# Editing a minibinder against a NERD domain-containing protein

The target is a NERD domain-containing protein from Bacilli.

Target sequence: MLQVLTATEKQPVKQQTKKLFRVKEEVMKAPTCYTDRLVENIRQTCRFDWMMIEHVKLGDDLVHYVLVGPKGVFLIQLNRTPAPVHMTNRECRTETSMGWKQVYPHPVTELERMTKQVRSRLKKECNQAIPVYSFLIFPETERLKLERIKANCGDSFALVDQVINKTNLETLTEPLVKQIAYYCSERQVHK

Starting binder: MIERFKRQLKKILRNAKSKSEKYRRLQELLFFVREFGKDSSDKKEYKELEKRVEKHMREVKKSS

Predicted starting complex, target first:
Amino acid sequence: MLQVLTATEKQPVKQQTKKLFRVKEEVMKAPTCYTDRLVENIRQTCRFDWMMIEHVKLGDDLVHYVLVGPKGVFLIQLNRTPAPVHMTNRECRTETSMGWKQVYPHPVTELERMTKQVRSRLKKECNQAIPVYSFLIFPETERLKLERIKANCGDSFALVDQVINKTNLETLTEPLVKQIAYYCSERQVHK
Amino acid sequence: MIERFKRQLKKILRNAKSKSEKYRRLQELLFFVREFGKDSSDKKEYKELEKRVEKHMREVKKSS
């Protein structure tokens, strides 16, 4: 079973008393538990030897999810914009009421910089090279259009499952997975 | 490793800002103490630390 180390308090499940309001809120987006959505997508792929750590500060970067297993370390970053996003390898634009606006710095460039730094930090911690992969997920965007993007970008957590399934090498031993997971848990941002 | 866990225990007890945060962080620490204790030659020391963490968790829960 996938082990999840949460950064936030979890409350006991409370029964909702009414369902009436769901039908009338077609334009409102209720807060969602992204952890639950991510776990649902990967739980069949990421079983016993996998761990997930929420909200890990690695250097100056806050990584929303770190997933550690035999195949490596998978970094998941969220961009919660509801706006349409159009991204090429040269530029990223989001639609506003005043038209399309450039996003700086380019989100994929930032993702790649973060990934390189995490890889370096883990190499120092583990005294060996650690496979590190990263994702940029836009879970709330009205529409995501990607042109010639090589990085793992998408609007669904299903992308994470797909990439993990395509990753064939299992180079991390269970002790190393535990070591990396603990390293991340020490750097978890708590509220 | 066990010294890292001991230092983390002290840090949680000193720095956690709420009872809920303290309990959750102690719970996470307990998980790692148990996991590393399974493969350690220092099993007695890990077991003692496990008991210390569990004691603090009970104290936090009772104080709410």

All structures and binding effects described here come from computer predictions, not laboratory measurements.

## The first helix and the near end of the second

Step 1 makes the edit Q8H in the binder's first helix. The starting design has no reliable placement on the target, so Q8 has no contacts to assign. Owing to Q8H, the predicted complex strengthens greatly. H8 hydrogen-bonds to target Y182 and rests against both Y182 and E186, suggesting that a compact, polar ring helps to seat the binder. This variant becomes the working design.

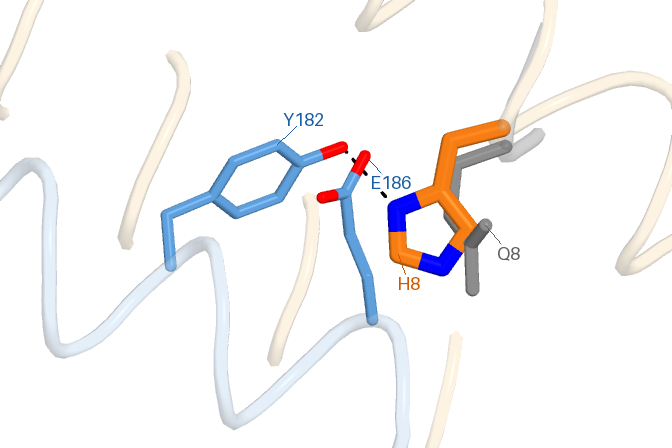
Q8H is shown with the old side chain in gray, the new one in orange, and target Y182 and E186 in blue. Throughout, dashed lines are the polar contacts of just the one model drawn; a bond that most other predictions lack is treated as absent in the text.

Step 2 tries H8R, replacing the histidine that meets target Y182 and E186. In the model, H8R renders the binder far less sticky toward the target. Arginine still touches both residues, but its hydrogen bond goes to the E186 backbone, and binder F36 loses contact with target Y182. The longer side chain probably disturbs the fit around that tyrosine, and H8 stays.

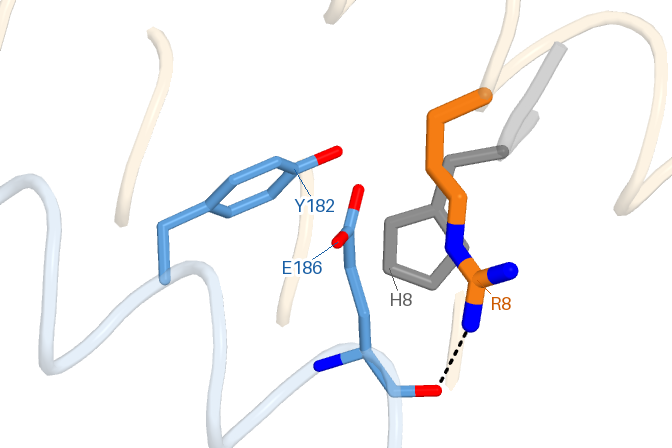
H8R is shown beside target Y182 and E186.

Step 3 brings R24E to the second helix, where binder R24 lies against target E9. With this edit, the complex is expected to form less readily. E24 only grazes target H190. Binder E28 gains a hydrogen bond to that histidine, but binder S20, E28 and F36 lose their contacts with target E9, L5 and Y182, respectively. Repulsion from the acidic E9 may shift the helix, and R24 is retained.

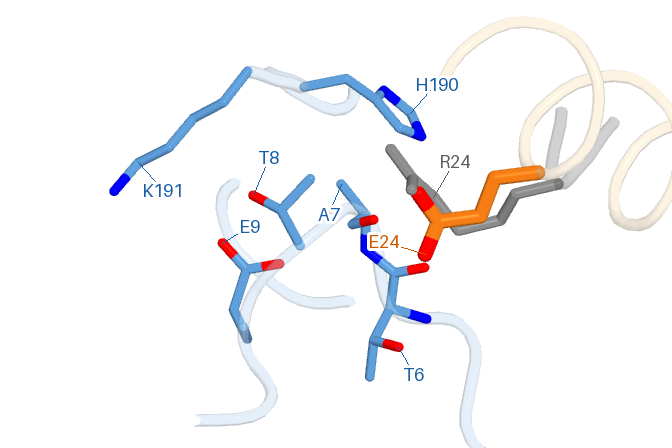
R24E is shown with target T6 through E9, H190 and K191.

Step 4, F5W, enlarges a binder ring that sits against target Y182. Here F5W sharply lowers predicted binding. The binder no longer has a dependable placement, so there are no new contacts to interpret. Tryptophan may be too bulky for this spot, and the edit is dropped.

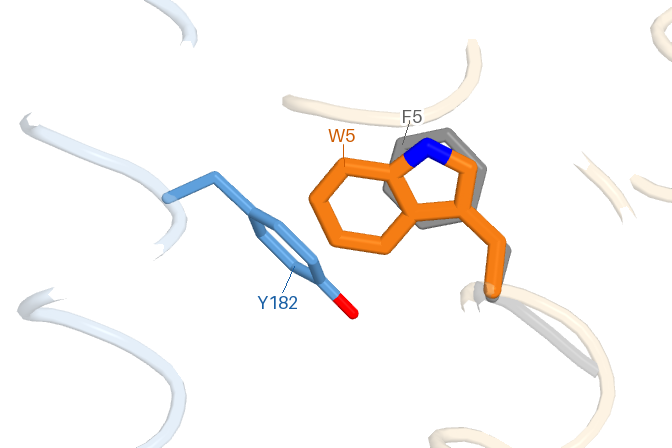
The F5W variant is laid onto the earlier design's pose, beside target Y182.

Step 5 tests R4A. Binder R4 forms salt bridges with target E125 and E186 and leans on Y182, though it also lies near the target's positive R187. The R4A variant is predicted to engage the target far less strongly than the working design does. Its position becomes uncertain, which suggests that the salt bridges and packing outweigh any repulsion. R4 stays.

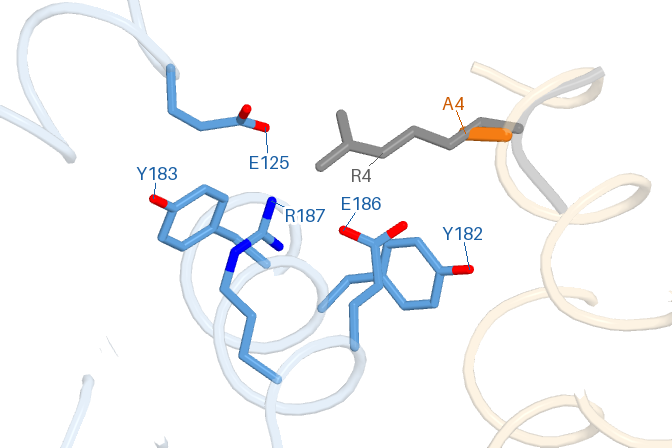
The R4A variant is laid onto the earlier design's pose, with target E125, Y182, Y183, E186 and R187.

Step 6, F5M, revisits the binder phenylalanine resting on target Y182. Owing to this edit, the modelled complex strengthens. M5 keeps the tyrosine contact, while binder S20 loses its hydrogen bond to target E9. The contacts alone do not explain the gain, though a slim, flexible chain may settle against Y182 more easily than a ring. F5M joins Q8H in the working design.

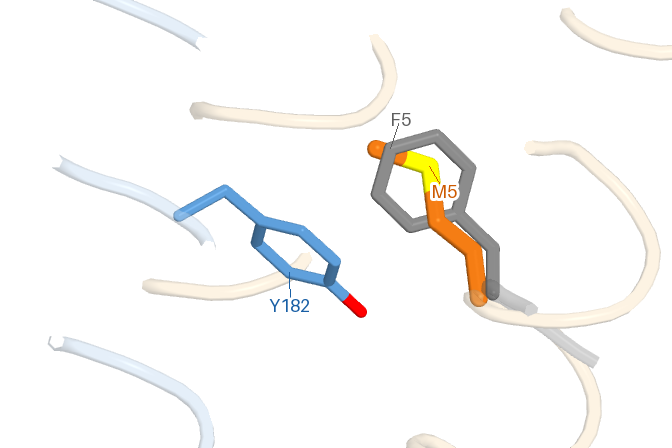
F5M is shown beside target Y182.

## Along the second helix and around target Y182

Step 7 makes S20E at a binder position that now has no persistent target contact. In the prediction, S20E leaves the binder about as sticky as before. Glutamate finds no lasting partner either, which probably explains why its charge matters little. The working design keeps S20.

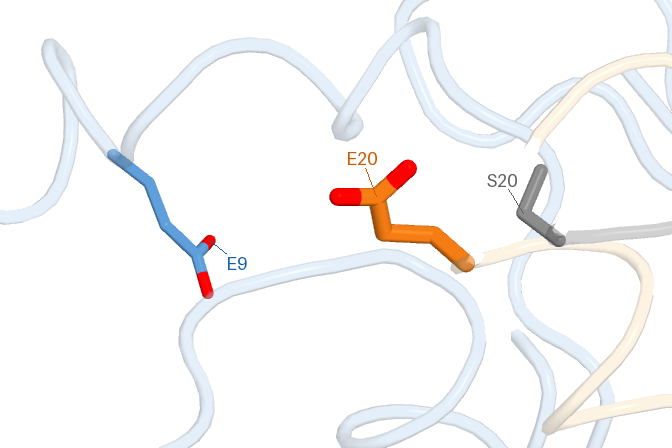
S20E is shown with target E9.

Step 8 tries R25N, where binder R25 lies against target H190 and hydrogen-bonds to it. If the binder takes this edit, its complex is expected to form much less readily. N25 moves both kinds of contact to target K191. Asparagine may be too short to hold H190, and the new partner apparently does not compensate. R25 stays.

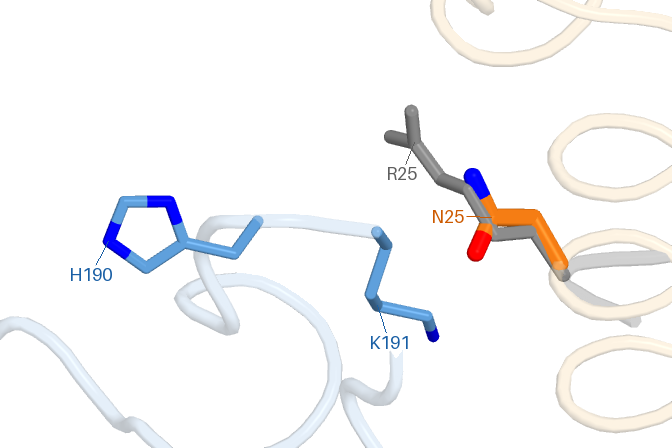
R25N is shown with target H190 and K191.

Step 9, F36W, changes the binder ring that packs against target K178 and Y182. Here the edit greatly lowers computed binding. W36 keeps those partners and adds target Q179, while binder R24 gains contact with target T8. These contacts do not explain the loss, although the larger ring may strain the fit. More contact need not mean a better design, and F36 is retained.

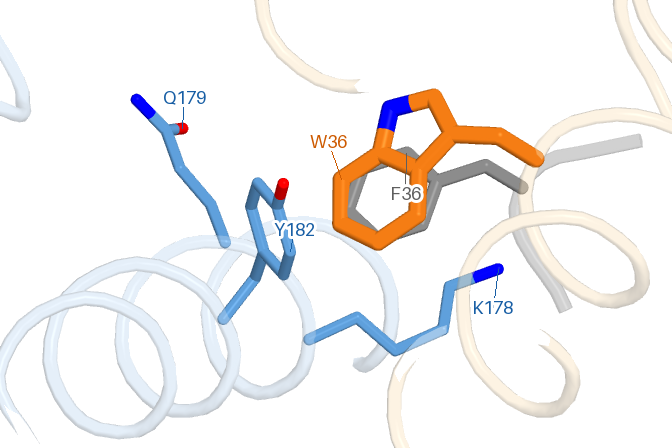
F36W is shown with target K178, Q179 and Y182.

Step 10 makes M5L, exchanging the binder methionine on target Y182 for a residue of similar size. The M5L variant is predicted to engage the target less strongly than the working design does. L5 still touches Y182, but binder L29 no longer does. Leucine's branch, like the rings tried here, may adapt less well than methionine's unbranched chain. M5 stays.

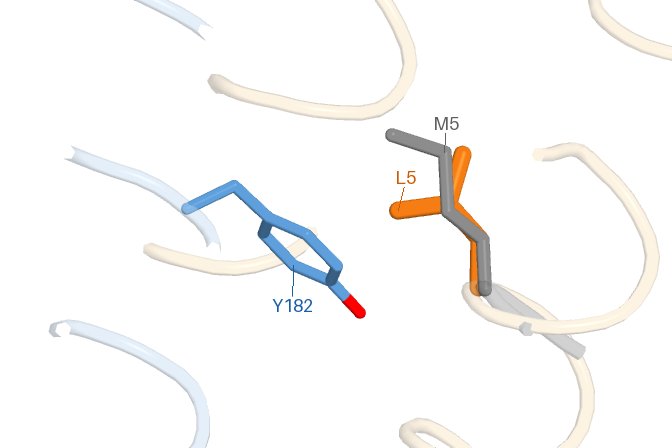
M5L is shown beside target Y182.

Step 11 tests F31I, where binder F31 covers target Q3 and M51. Owing to F31I, the predicted complex weakens. I31 merely brushes Q3 and loses M51, so a hydrophobic residue seems to need the ring's reach to meet these strand residues. The edit is dropped.

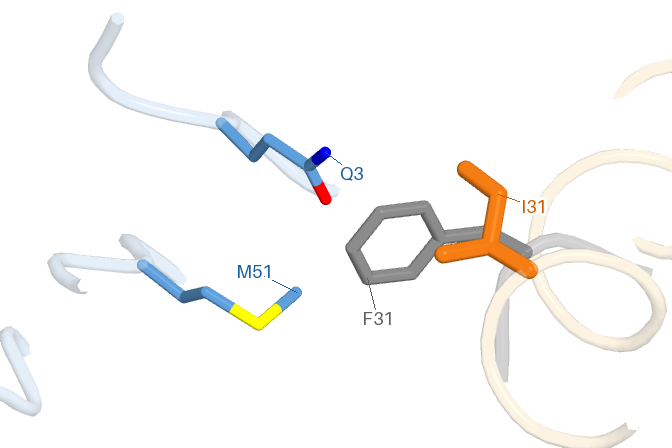
F31I is shown with target Q3 and M51.

Step 12, R25H, returns to the binder arginine that hydrogen-bonds to target H190. In the model, R25H renders the binder less sticky toward the target. H25 makes only faint contact with target Q188, and binder E35 loses its salt bridge to target K178. As with asparagine, a shorter polar side chain seems unable to hold H190. R25 stays again.

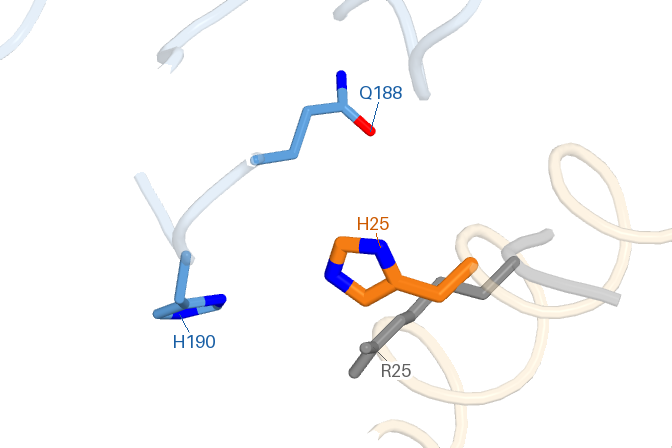
R25H is shown with target Q188 and H190.

Step 13 makes M1I at the binder's N-terminus, where M1 rests on target Y182. With this edit, the complex is expected to form far less readily. I1 has no stable partner, and binder R4 also stops packing against the tyrosine. Methionine's reach may help keep this end of the binder seated, and M1 is retained.

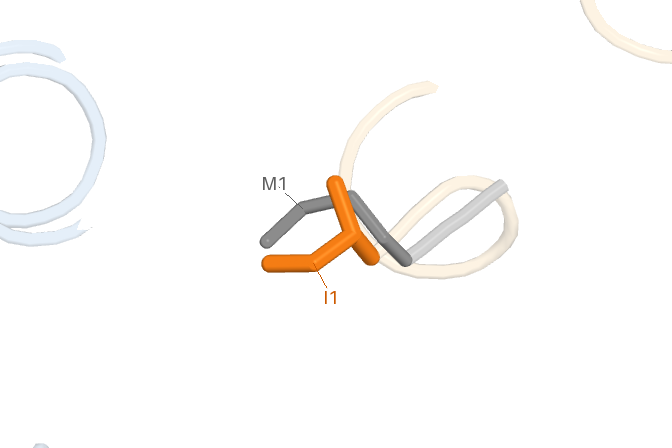
M1I is shown with the old binder laid onto the new pose and no target residue close enough to draw.

Step 14, F36A, removes the binder ring that meets target K178 and Y182. Here F36A steeply lowers predicted binding, and A36 makes no lasting target contact. Together with F36W, this suggests a size window, with alanine too small and tryptophan too large. F36 stays.

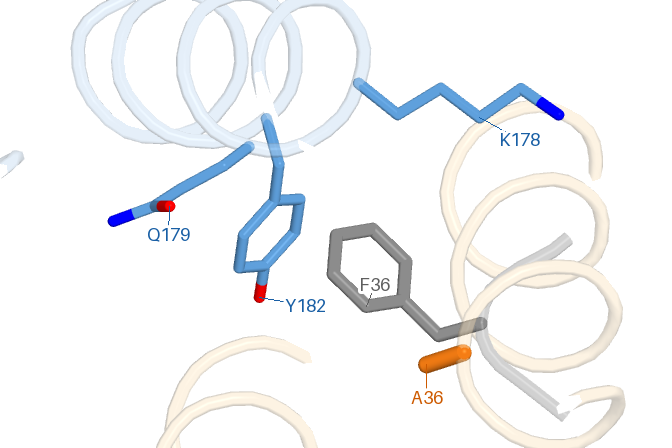
F36A is shown with target K178, Q179 and Y182.

## The middle of the second helix, facing target L5 and S185

Step 15 tries E28L. Binder E28 only skims target L5, T6, S185, Q188 and H190. The E28L variant is predicted to engage the target about as strongly as the working design does. L28 packs against target S185, but this apparently brings little net benefit, and the edit is not carried forward.

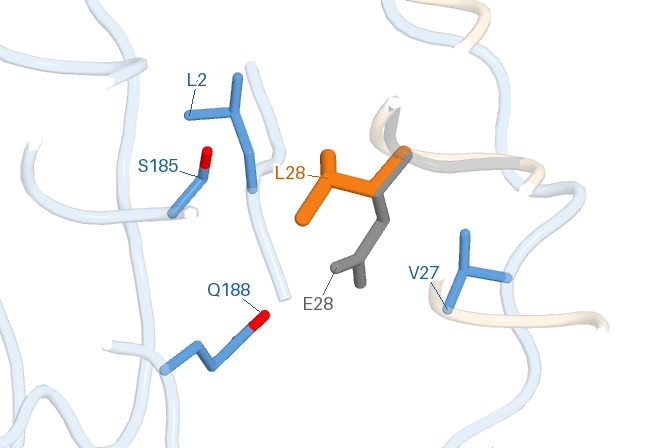
E28L is shown with the old binder laid onto the new pose, near target L2, V27, S185 and Q188.

Step 16 makes F32M, where binder F32 nestles among target L5, M51, A181, Y182 and S185. Owing to F32M, the modelled complex weakens greatly, and the binder can no longer be placed reliably. A broad, rigid ring probably fills this largely hydrophobic site between the target's strands and helix in a way methionine cannot. F32 stays.

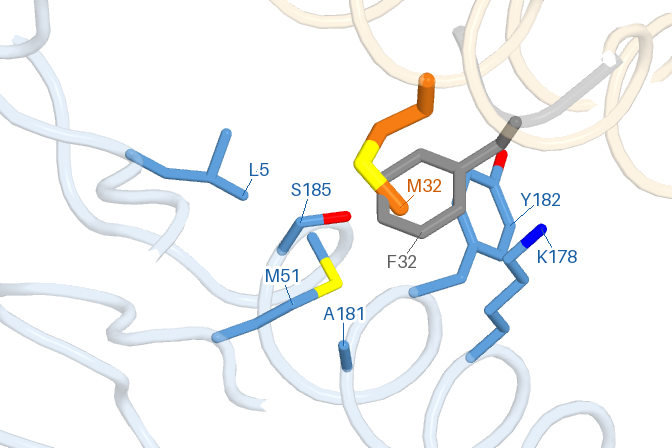
F32M is shown with target L5, M51, K178, A181, Y182 and S185.

Step 17, E28I, replaces the binder glutamate that skims target L5, T6, S185, Q188 and H190. In the prediction, E28I renders the binder stickier toward the target. I28 touches the same residues just as lightly, but binder Y23 now meets target E9, and binder R24 gains a hydrogen bond to target T6 and packing against T8. Leucine also removes the charge without a clear gain, so isoleucine's shape may be what helps its neighbors settle. The edit is kept.

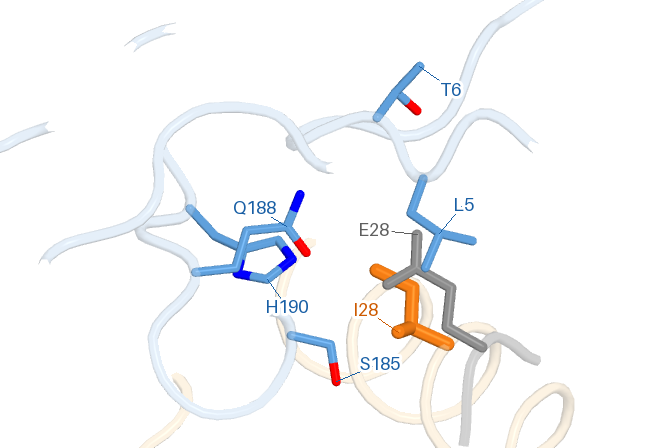
E28I is shown with target L5, T6, S185, Q188 and H190.

## The whole interface

The best design carries Q8H, F5M and E28I. It is predicted to bind far better than the starting design, with a confidently modelled interface.

Final binder: MIERMKRHLKKILRNAKSKSEKYRRLQILLFFVREFGKDSSDKKEYKELEKRVEKHMREVKKSS

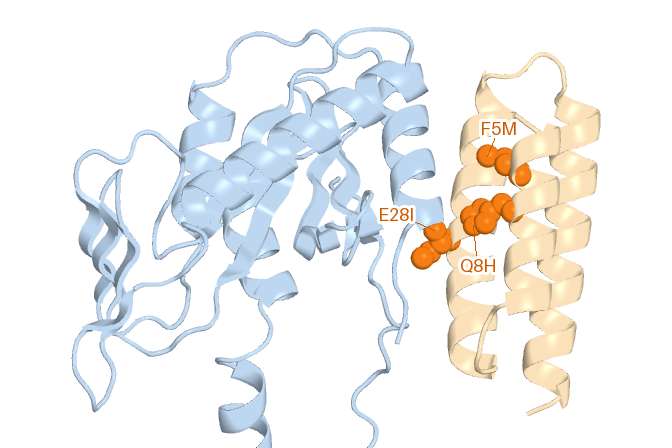
The final complex is shown with the target in pale blue, the binder in pale orange, and the side chains changed by F5M, Q8H and E28I as orange spheres.

The predictions favor a binder that surrounds target Y182, here with binder M1, R4, M5, H8, L29, F32 and F36. Near the binder's N-terminus, they favor flexible methionines at 1 and 5, a hydrogen-bonding histidine at 8, and an arginine at 4 to pair with target E125 and E186.

On the second helix, they favor phenylalanines at 31, 32 and 36, spanning from target Q3, L5 and M51 to the helix bearing K178 and Y182. Long arginines at binder 24 and 25 suit the target's T6 to E9 loop and H190, with isoleucine preferred at binder 28. Binder D39 also forms a salt bridge with target K178, though no edit tests its contribution.

The predictions argue against tryptophan at binder 5 or 36, arginine at 8, a negative charge at 24, and smaller replacements for the contacting arginines or the second helix's interface phenylalanines. They also discourage treating hydrophobic residues as interchangeable: replacing phenylalanine with methionine improves predicted binding at position 5 and greatly weakens it at position 32.